# Designing a nanobody against a nuclear transport factor 2 family protein

Target, from Pseudomonadaceae (possibly one domain of the protein): MASDTDGDYNNGSTLLPEQHMDTLLQHQQINDLLIRYGCALDERDWTGLGQVFTEQARVDYGSLGIFEGRDAVVAVAREFIESCGATQHLIGNVRIETDADNPDSARTRCYVQATHASRQPDQSGLMTLWGEYRDQLVRQGDGWAITARSLVIQHIHGDIGVALKGAGH

Starting nanobody, numbered sequentially rather than by an antibody scheme: EVQLVESGGGLVQAGGSLRLSCVASGITQLSRLLAWYRQPPGNERDWVATILKGVTSYADSVKGRFTVSRDNAKNTLYLQMNSLEPEDTATYYCWDVMRLIWGQGTLVTVSS

Folding the sequences together gives this model.
Amino acid sequence: MASDTDGDYNNGSTLLPEQHMDTLLQHQQINDLLIRYGCALDERDWTGLGQVFTEQARVDYGSLGIFEGRDAVVAVAREFIESCGATQHLIGNVRIETDADNPDSARTRCYVQATHASRQPDQSGLMTLWGEYRDQLVRQGDGWAITARSLVIQHIHGDIGVALKGAGH
Amino acid sequence: EVQLVESGGGLVQAGGSLRLSCVASGITQLSRLLAWYRQPPGNERDWVATILKGVTSYADSVKGRFTVSRDNAKNTLYLQMNSLEPEDTATYYCWDVMRLIWGQGTLVTVSS
């Protein structure tokens, strides 16, 4: 034989221990959860939004108040988003903290950049929020859910209520 | 010009009740997302309660004692305050969240 097989070779020789594979899966699931939150808002998927949260979730939206329970969290988000035209929630800079002694819980921080367009066709206003979500997560079924969240608003630019815009651009 | 006007404040003994009102001028209706805040003397404004269509939320310090409501026919936001304590002494403000407009405030003083 002229040479050893190179393919399975070094790909196969970089074996991840089972702990590393489980950690990668966990991080992917948590990232997907946080991304699904943003996507559900932008797609107006209220059932999908509810599935991001535990039934008993507590969400602190800062100046908008504290909402307890999945239904209240979904209701306030729905009312706000439905007052807008197109929205885009970008989730990034995700940091995940886990504890080997408590494998069914995790804590995360992430940035959100959320842009909201005017609903009215004769208005061109935009409102962008820059913030940080700080989340407590728990395992739920084969995935994860948010059981506690706080939003730290870092900056808002533009009009928060699109109905307040006069003439657009 | 849009203005929010609070009313119903005053002096009350501990254990008493007051009902605050908030009415807008210069617009046909208040936003669907409204809140009450209060500012104790020499302190920052604190969130009290929020209402969005039938969904209400309260600060822990007022749960069970305060009730936020609105009357869409009168375009008025209310705060019913029961079992008042001296710590509830503050200037109370309504806030139209969607418009980013604050009212002028109404003073509530709760005496021992």

Nothing here was measured: all structures and effects on binding are computed predictions.

## The binder's loops and the target's strand and helix

What do Thr50Met and Val97Leu do to the starting binder? Its Thr50, in CDR2, hydrogen-bonds to the backbone of target Leu64 and packs against target Phe67. Its Val97, in CDR3, rests on that same Leu64.

Result: The mutant scores below the start, and the calculation cannot place it reliably. Methionine lacks threonine's hydroxyl and both replacements are larger, so a lost hydrogen bond or crowding could be responsible.

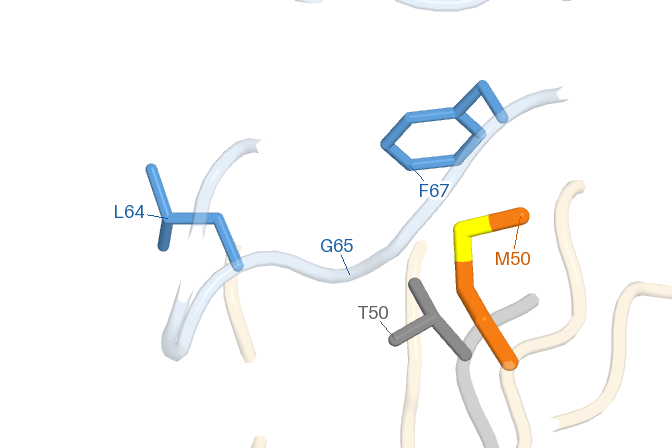
Thr50Met beside target Leu64, Gly65 and Phe67, with the old side chain gray, the new one orange and target residues blue. Dashes in these pictures mark polar contacts in a single prediction; only those that persist from model to model count as bonds in the text.

How does Leu33Ile fare? The binder's Leu33, in CDR1, only grazes target Leu64.

Result: The calculation strongly favors it, making it the running best. Ile33 packs against Glu79 and Phe80 on the target helix, while binder Arg32 gains a salt bridge to target Glu82 but also nears the like-charged Arg119. Branching closer to the backbone probably fits the same hydrophobic bulk more snugly against the helix.

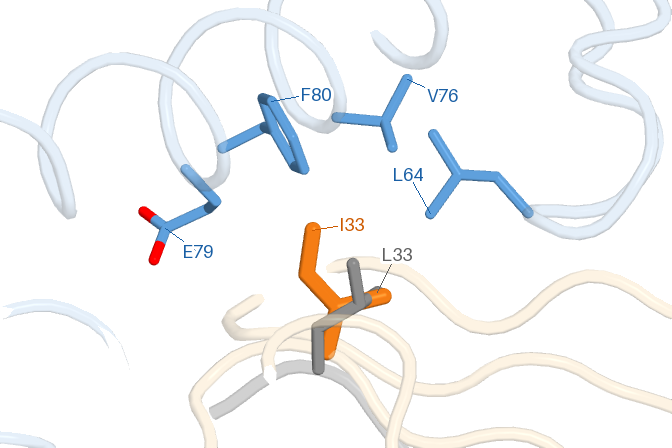
Leu33Ile with target Leu64, Val76, Glu79 and Phe80.

What follows from Leu52Ala, Val55Pro and Ser57Gly in CDR2? Leu52 touches target Phe67, Ala75, Val76 and Glu79; Val55 touches target Phe67 and Ala72; Ser57 contacts Phe67 and hydrogen-bonds to the backbone of target Ile66.

Result: This mutant scores above the running best and replaces it. Pro55 spreads across target Phe67, Ala72, Ala75 and Val76. Ala52 keeps only target Glu79, which binder Lys53 now also touches, and Gly57 loses the hydrogen bond. Shrinking residue 52 may let the proline ring cover this nonpolar patch, though the individual effects cannot be separated.

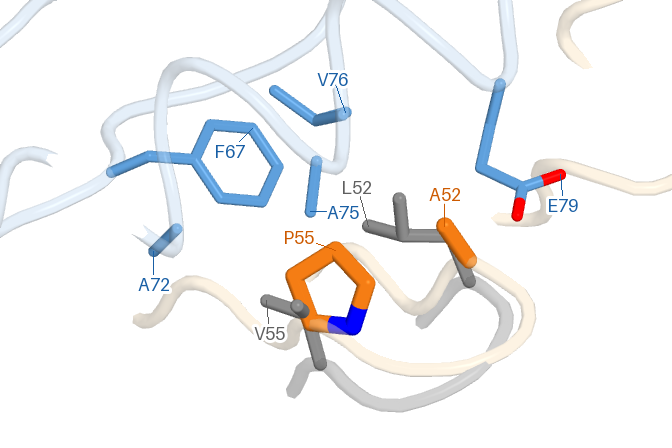
Val55Pro and Leu52Ala with target Phe67, Ala72, Ala75, Val76 and Glu79.

What about Ile33Arg, Thr56Val and Trp95Gln? Ile33 lies against target Leu64, Glu79 and Phe80, Thr56 brushes target Phe67, and Trp95 rests on target Ser63.

Result: The mutant is strongly disfavored, with no dependable binding mode. A long, charged arginine plausibly suits the largely hydrophobic site poorly, but losing the tryptophan's broad ring could also matter.

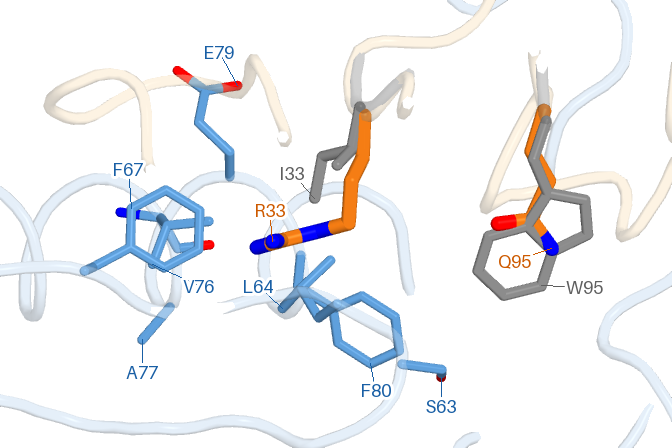
Ile33Arg and Trp95Gln laid onto the earlier pose, near target Ser63, Leu64, Glu79 and Phe80.

## The helix edge and the strand backbone

How do Gln29Val and Gly54Ala compare? In CDR1, Gln29 just reaches target Ala167; in CDR2, Gly54 has no lasting contact.

Result: The calculation favors the pair, and both are carried forward. Val29 makes no stable contact, Ala54 lightly touches target Ala75 and Glu79, and the backbone of binder Lys53 now hydrogen-bonds to Glu79. Binder Arg32 loses its salt bridges to target Glu79 and Glu82, so these seem dispensable. Alanine may steady CDR2 against the helix.

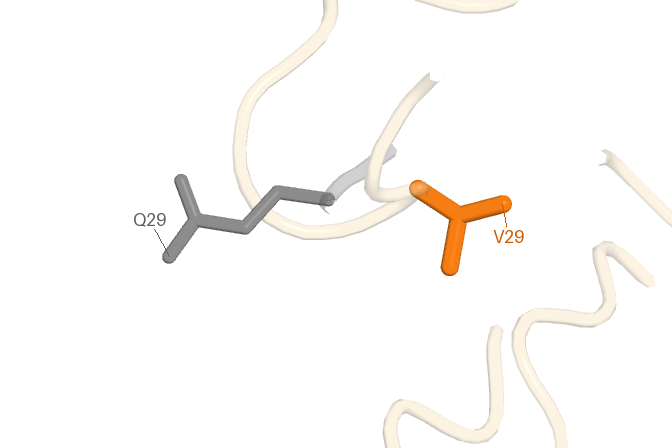
Gln29Val, with the old binder laid onto the new pose and no target residue near enough to draw.

What happens with Ser31Gly, Ile33Val, Thr50Ile and Arg99His? Ser31 has no regular partner, Ile33 meets target Leu64, Glu79 and Phe80, Thr50 bonds to the Leu64 backbone, and Arg99 touches target Gly161.

Result: The mutant scores far below the running best, and its placement is uncertain. Valine offers less bulk at 33 and isoleucine removes the hydroxyl at 50, but no one mutation can be blamed.

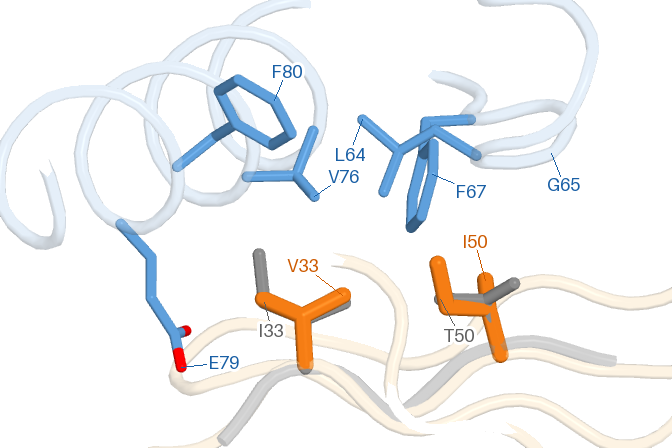
Ile33Val and Thr50Ile laid onto the earlier pose, near target Leu64, Phe67, Glu79 and Phe80.

What if Thr50Ile is paired with Arg99Lys? Thr50 contacts target Leu64 and Phe67, and Arg99 target Gly161.

Result: Again the calculation strongly disfavors the mutant and finds no convincing pose. Since lysine preserves the charge at 99, suspicion falls on residue 50, whose new side chain cannot hydrogen-bond to the target strand.

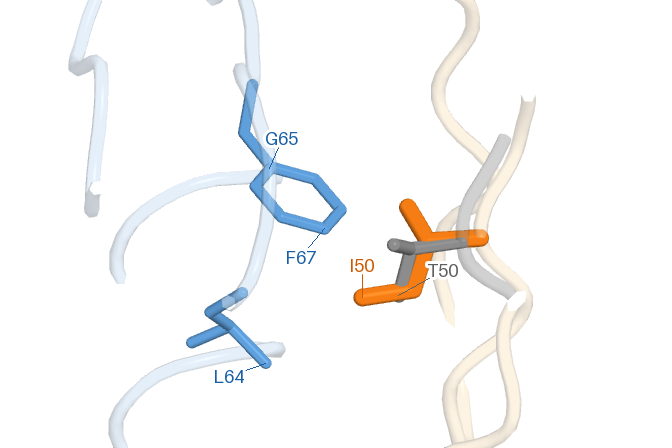
Thr50Ile laid onto the earlier pose, beside target Leu64, Gly65 and Phe67.

Where do Pro55Glu and Leu100Ala lead? Pro55 covers target Phe67, Ala72, Ala75 and Val76, while Leu100 in CDR3 skims target Lys165.

Result: They score well below the running best. Glu55 no longer reaches target Val76, and Ala100 has no steady contact. The likelier cost is trading a rigid ring for a flexible, charged side chain on a nonpolar patch.

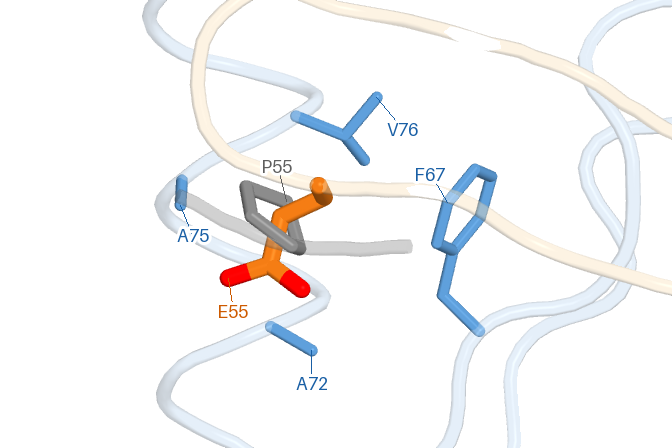
Pro55Glu with target Phe67, Ala72, Ala75 and Val76.

What comes of Ile33His, Lys53Asn, Trp95Gln and Arg99Glu? Ile33 contacts target Leu64, Glu79 and Phe80, and Lys53 both packs against Glu79 and bonds to it through its backbone. Trp95 and Arg99 touch target Ser63 and Gly161, respectively.

Result: The combination is heavily disfavored and yields no trustworthy pose. Polar replacements at 33 and 95 may weaken packing, and removing lysine's charge beside target Glu79 may add to the cost.

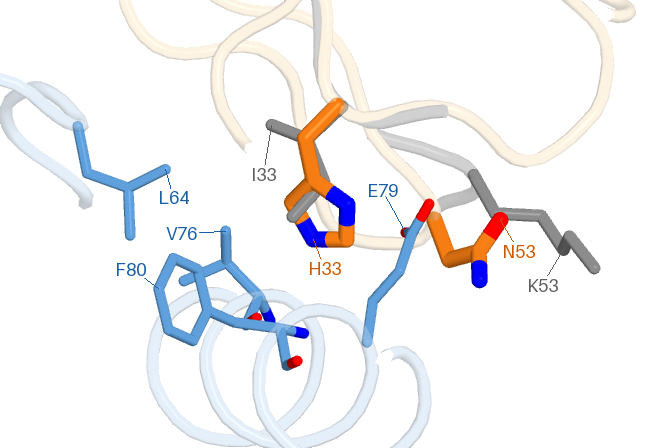
Ile33His and Lys53Asn laid onto the earlier pose, near target Leu64, Val76, Glu79 and Phe80.

How do Thr50Val, Pro55Val and Leu100Phe perform? Thr50 bonds to target Leu64, Pro55 spans the patch from target Phe67 to Val76, and Leu100 grazes target Lys165.

Result: This mutant scores far below the running best. Val50 still touches target Phe67 but loses the hydrogen bond, and Val55 misses target Ala75 and Val76. Phe100 finds no partner, and binder Trp95 and Arg99 lose their contacts. Valine closely mimics threonine's shape, which points to the hydroxyl's importance, although the other mutations may contribute.

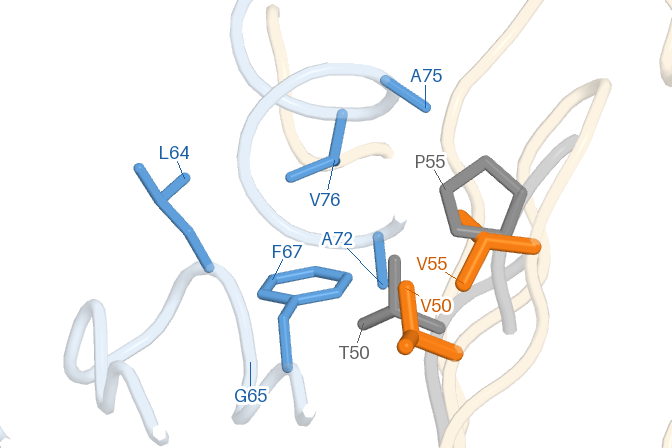
Pro55Val and Thr50Val with target Leu64, Phe67, Ala72, Ala75 and Val76.

## The rim and the helix face

What is the effect of Thr28Asp, Arg32Ala, Arg99Met and Leu100Asn? Thr28 has no steady partner, Arg32 and Leu100 lightly touch target Glu79 and Lys165 respectively, and Arg99 rests on target Gly161.

Result: Favored by the calculation, this mutant becomes the running best. Met99 packs against target Gly161 and Lys165, perhaps because an uncharged chain lies more comfortably beside lysine. Asp28, Ala32 and Asn100 make no lasting contacts, while the backbone of binder Ala54 gains a hydrogen bond to target Glu79. The credit belongs to the set.

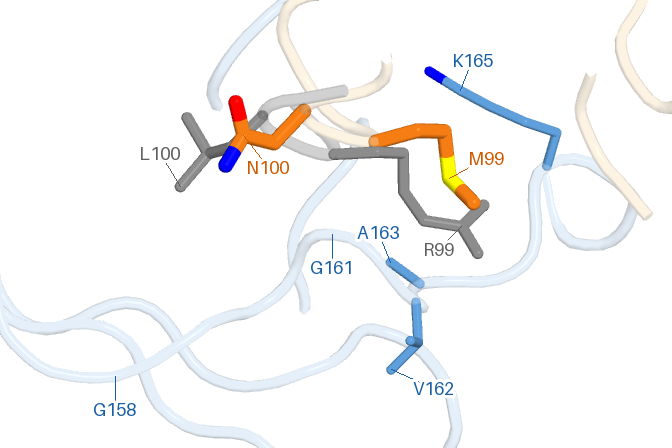
Arg99Met and Leu100Asn near target Gly161, Val162 and Lys165.

What do Tyr58Phe and Asp96Glu change? Tyr58 in CDR2 brushes target Ile66, and Asp96 in CDR3 has no stable contact.

Result: The mutant scores about level with the running best, which stays. Contacts at both positions are unchanged, as might be expected of conservative swaps at the margin.

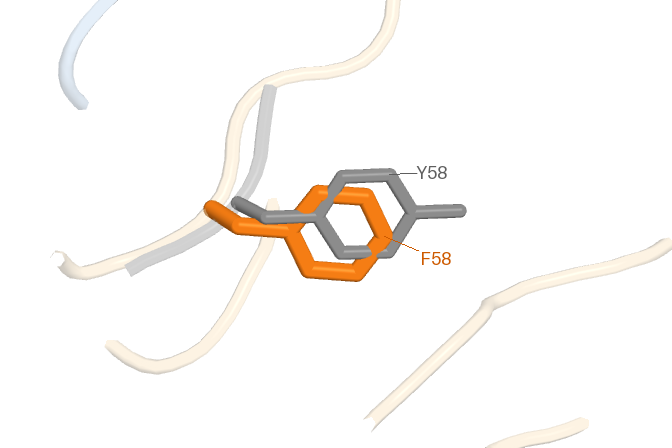
Tyr58Phe, with no target residue close enough to show.

What about Ser31Ile and Ala32Leu in CDR1? Neither old residue touches the target consistently.

Result: The calculation is essentially indifferent, and neither is kept. The larger side chains also find no partner, so their hydrophobic surface apparently goes unused.

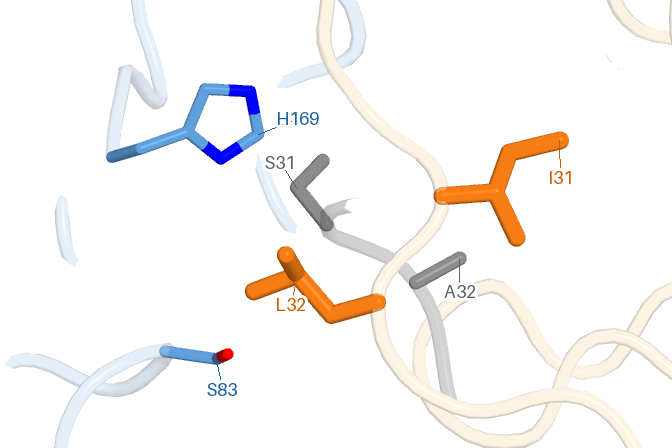
Ser31Ile and Ala32Leu near target Ser83 and His169, with the old binder laid onto the new pose.

How do Ala32Ser, Ala52Val and Lys53Asn fare? Ala32 has no steady contact, Ala52 grazes target Val76 and Glu79, and the Lys53 backbone bonds to Glu79.

Result: The mutant is strongly disfavored. Ser32 remains unpartnered, Val52 packs against target Phe67, Val76 and Glu79, and Asn53 hydrogen-bonds to Glu79. However, binder Pro55 loses target Phe67 and Val76, and binder Ala54 loses its backbone bond. Bulk at 52 may push the loop away, though the loss of lysine could also count.

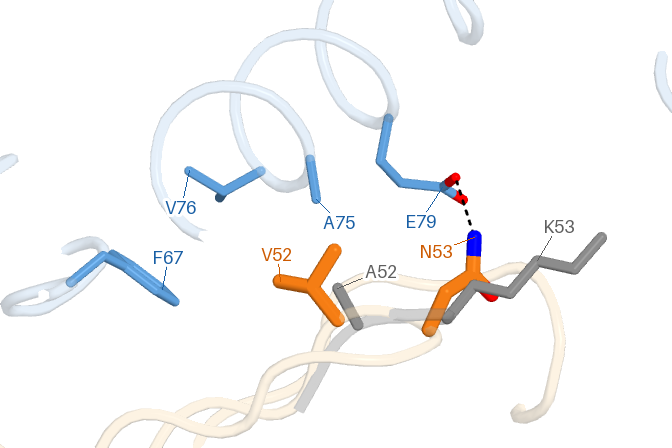
Ala52Val and Lys53Asn with target Phe67, Ala75, Val76 and Glu79.

What happens when Ile33Phe accompanies Asp96Glu? Ile33 packs against target Glu79 and Phe80, while Asp96 has no regular partner.

Result: The pair scores far below the running best. Phe33 additionally reaches target Leu64 and Val76, but the binder shifts, losing the Ala54 bond to target Glu79 and the Met99 contact with target Lys165. Glu96 still has no partner and was tolerated earlier, so the ring is probably too large.

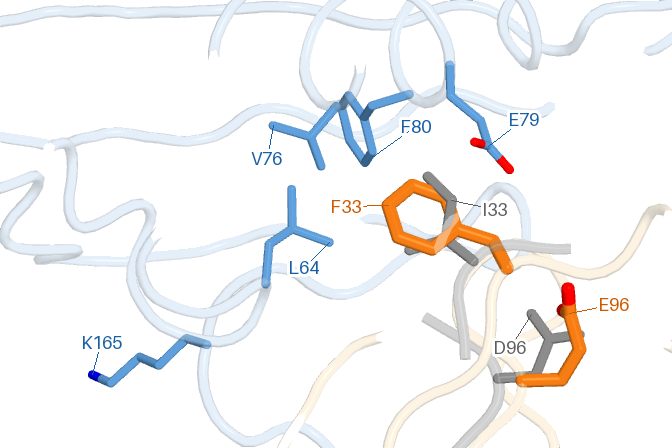
Ile33Phe and Asp96Glu with target Leu64, Val76, Glu79, Phe80 and Lys165.

## What this target wants

The overall best design carries Thr28Asp, Gln29Val, Arg32Ala, Leu33Ile, Leu52Ala, Gly54Ala, Val55Pro, Ser57Gly, Arg99Met and Leu100Asn. It scores far above the start, with a confidently predicted interface.

Its sequence: EVQLVESGGGLVQAGGSLRLSCVASGIDVLSAILAWYRQPPGNERDWVATIAKAPTGYADSVKGRFTVSRDNAKNTLYLQMNSLEPEDTATYYCWDVMMNIWGQGTLVTVSS

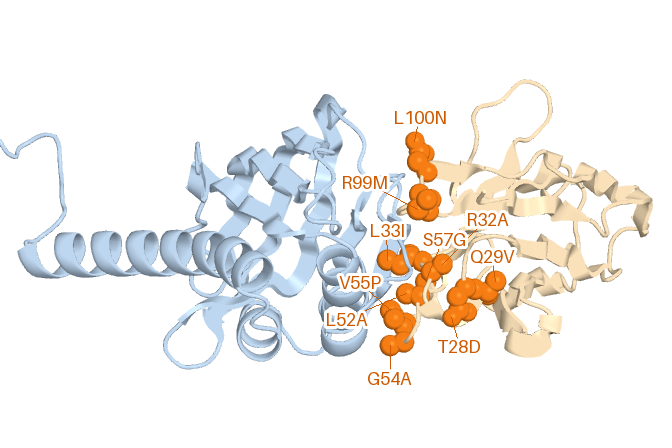
The whole final complex, target pale blue and binder pale orange, with side chains that differ from the start as orange spheres.

The predictions favor compact nonpolar packing against the target helix. Isoleucine at binder position 33, against target Glu79 and Phe80, is the one gain traced to a single mutation. Proline at 55, with a small residue at 52, covers target Phe67, Ala72, Ala75 and Val76, while the backbones of binder Lys53 and Ala54 bond to target Glu79.

Along the target strand, they favor keeping binder Thr50 for its hydrogen bond to Leu64; every mutant lacking it is disfavored. The binder's framework adds contacts that were never varied: Tyr37 to target Ser63, Trp47 to target Gly65 and Ile66, and Lys63 to target Glu68. In CDR3, Trp95 rests on target Ser63, Val97 and Met98 on target Phe80, and Met99 on target Gly161 and Lys165.

The predictions argue against aromatic or charged side chains at binder position 33, replacing Pro55, and enlarging Ala52, although these changes all came with other mutations. Extra hydrophobic bulk at 31 and 32 brings no predicted benefit, and additional contacts do not appear to pay when they displace the rest of the interface.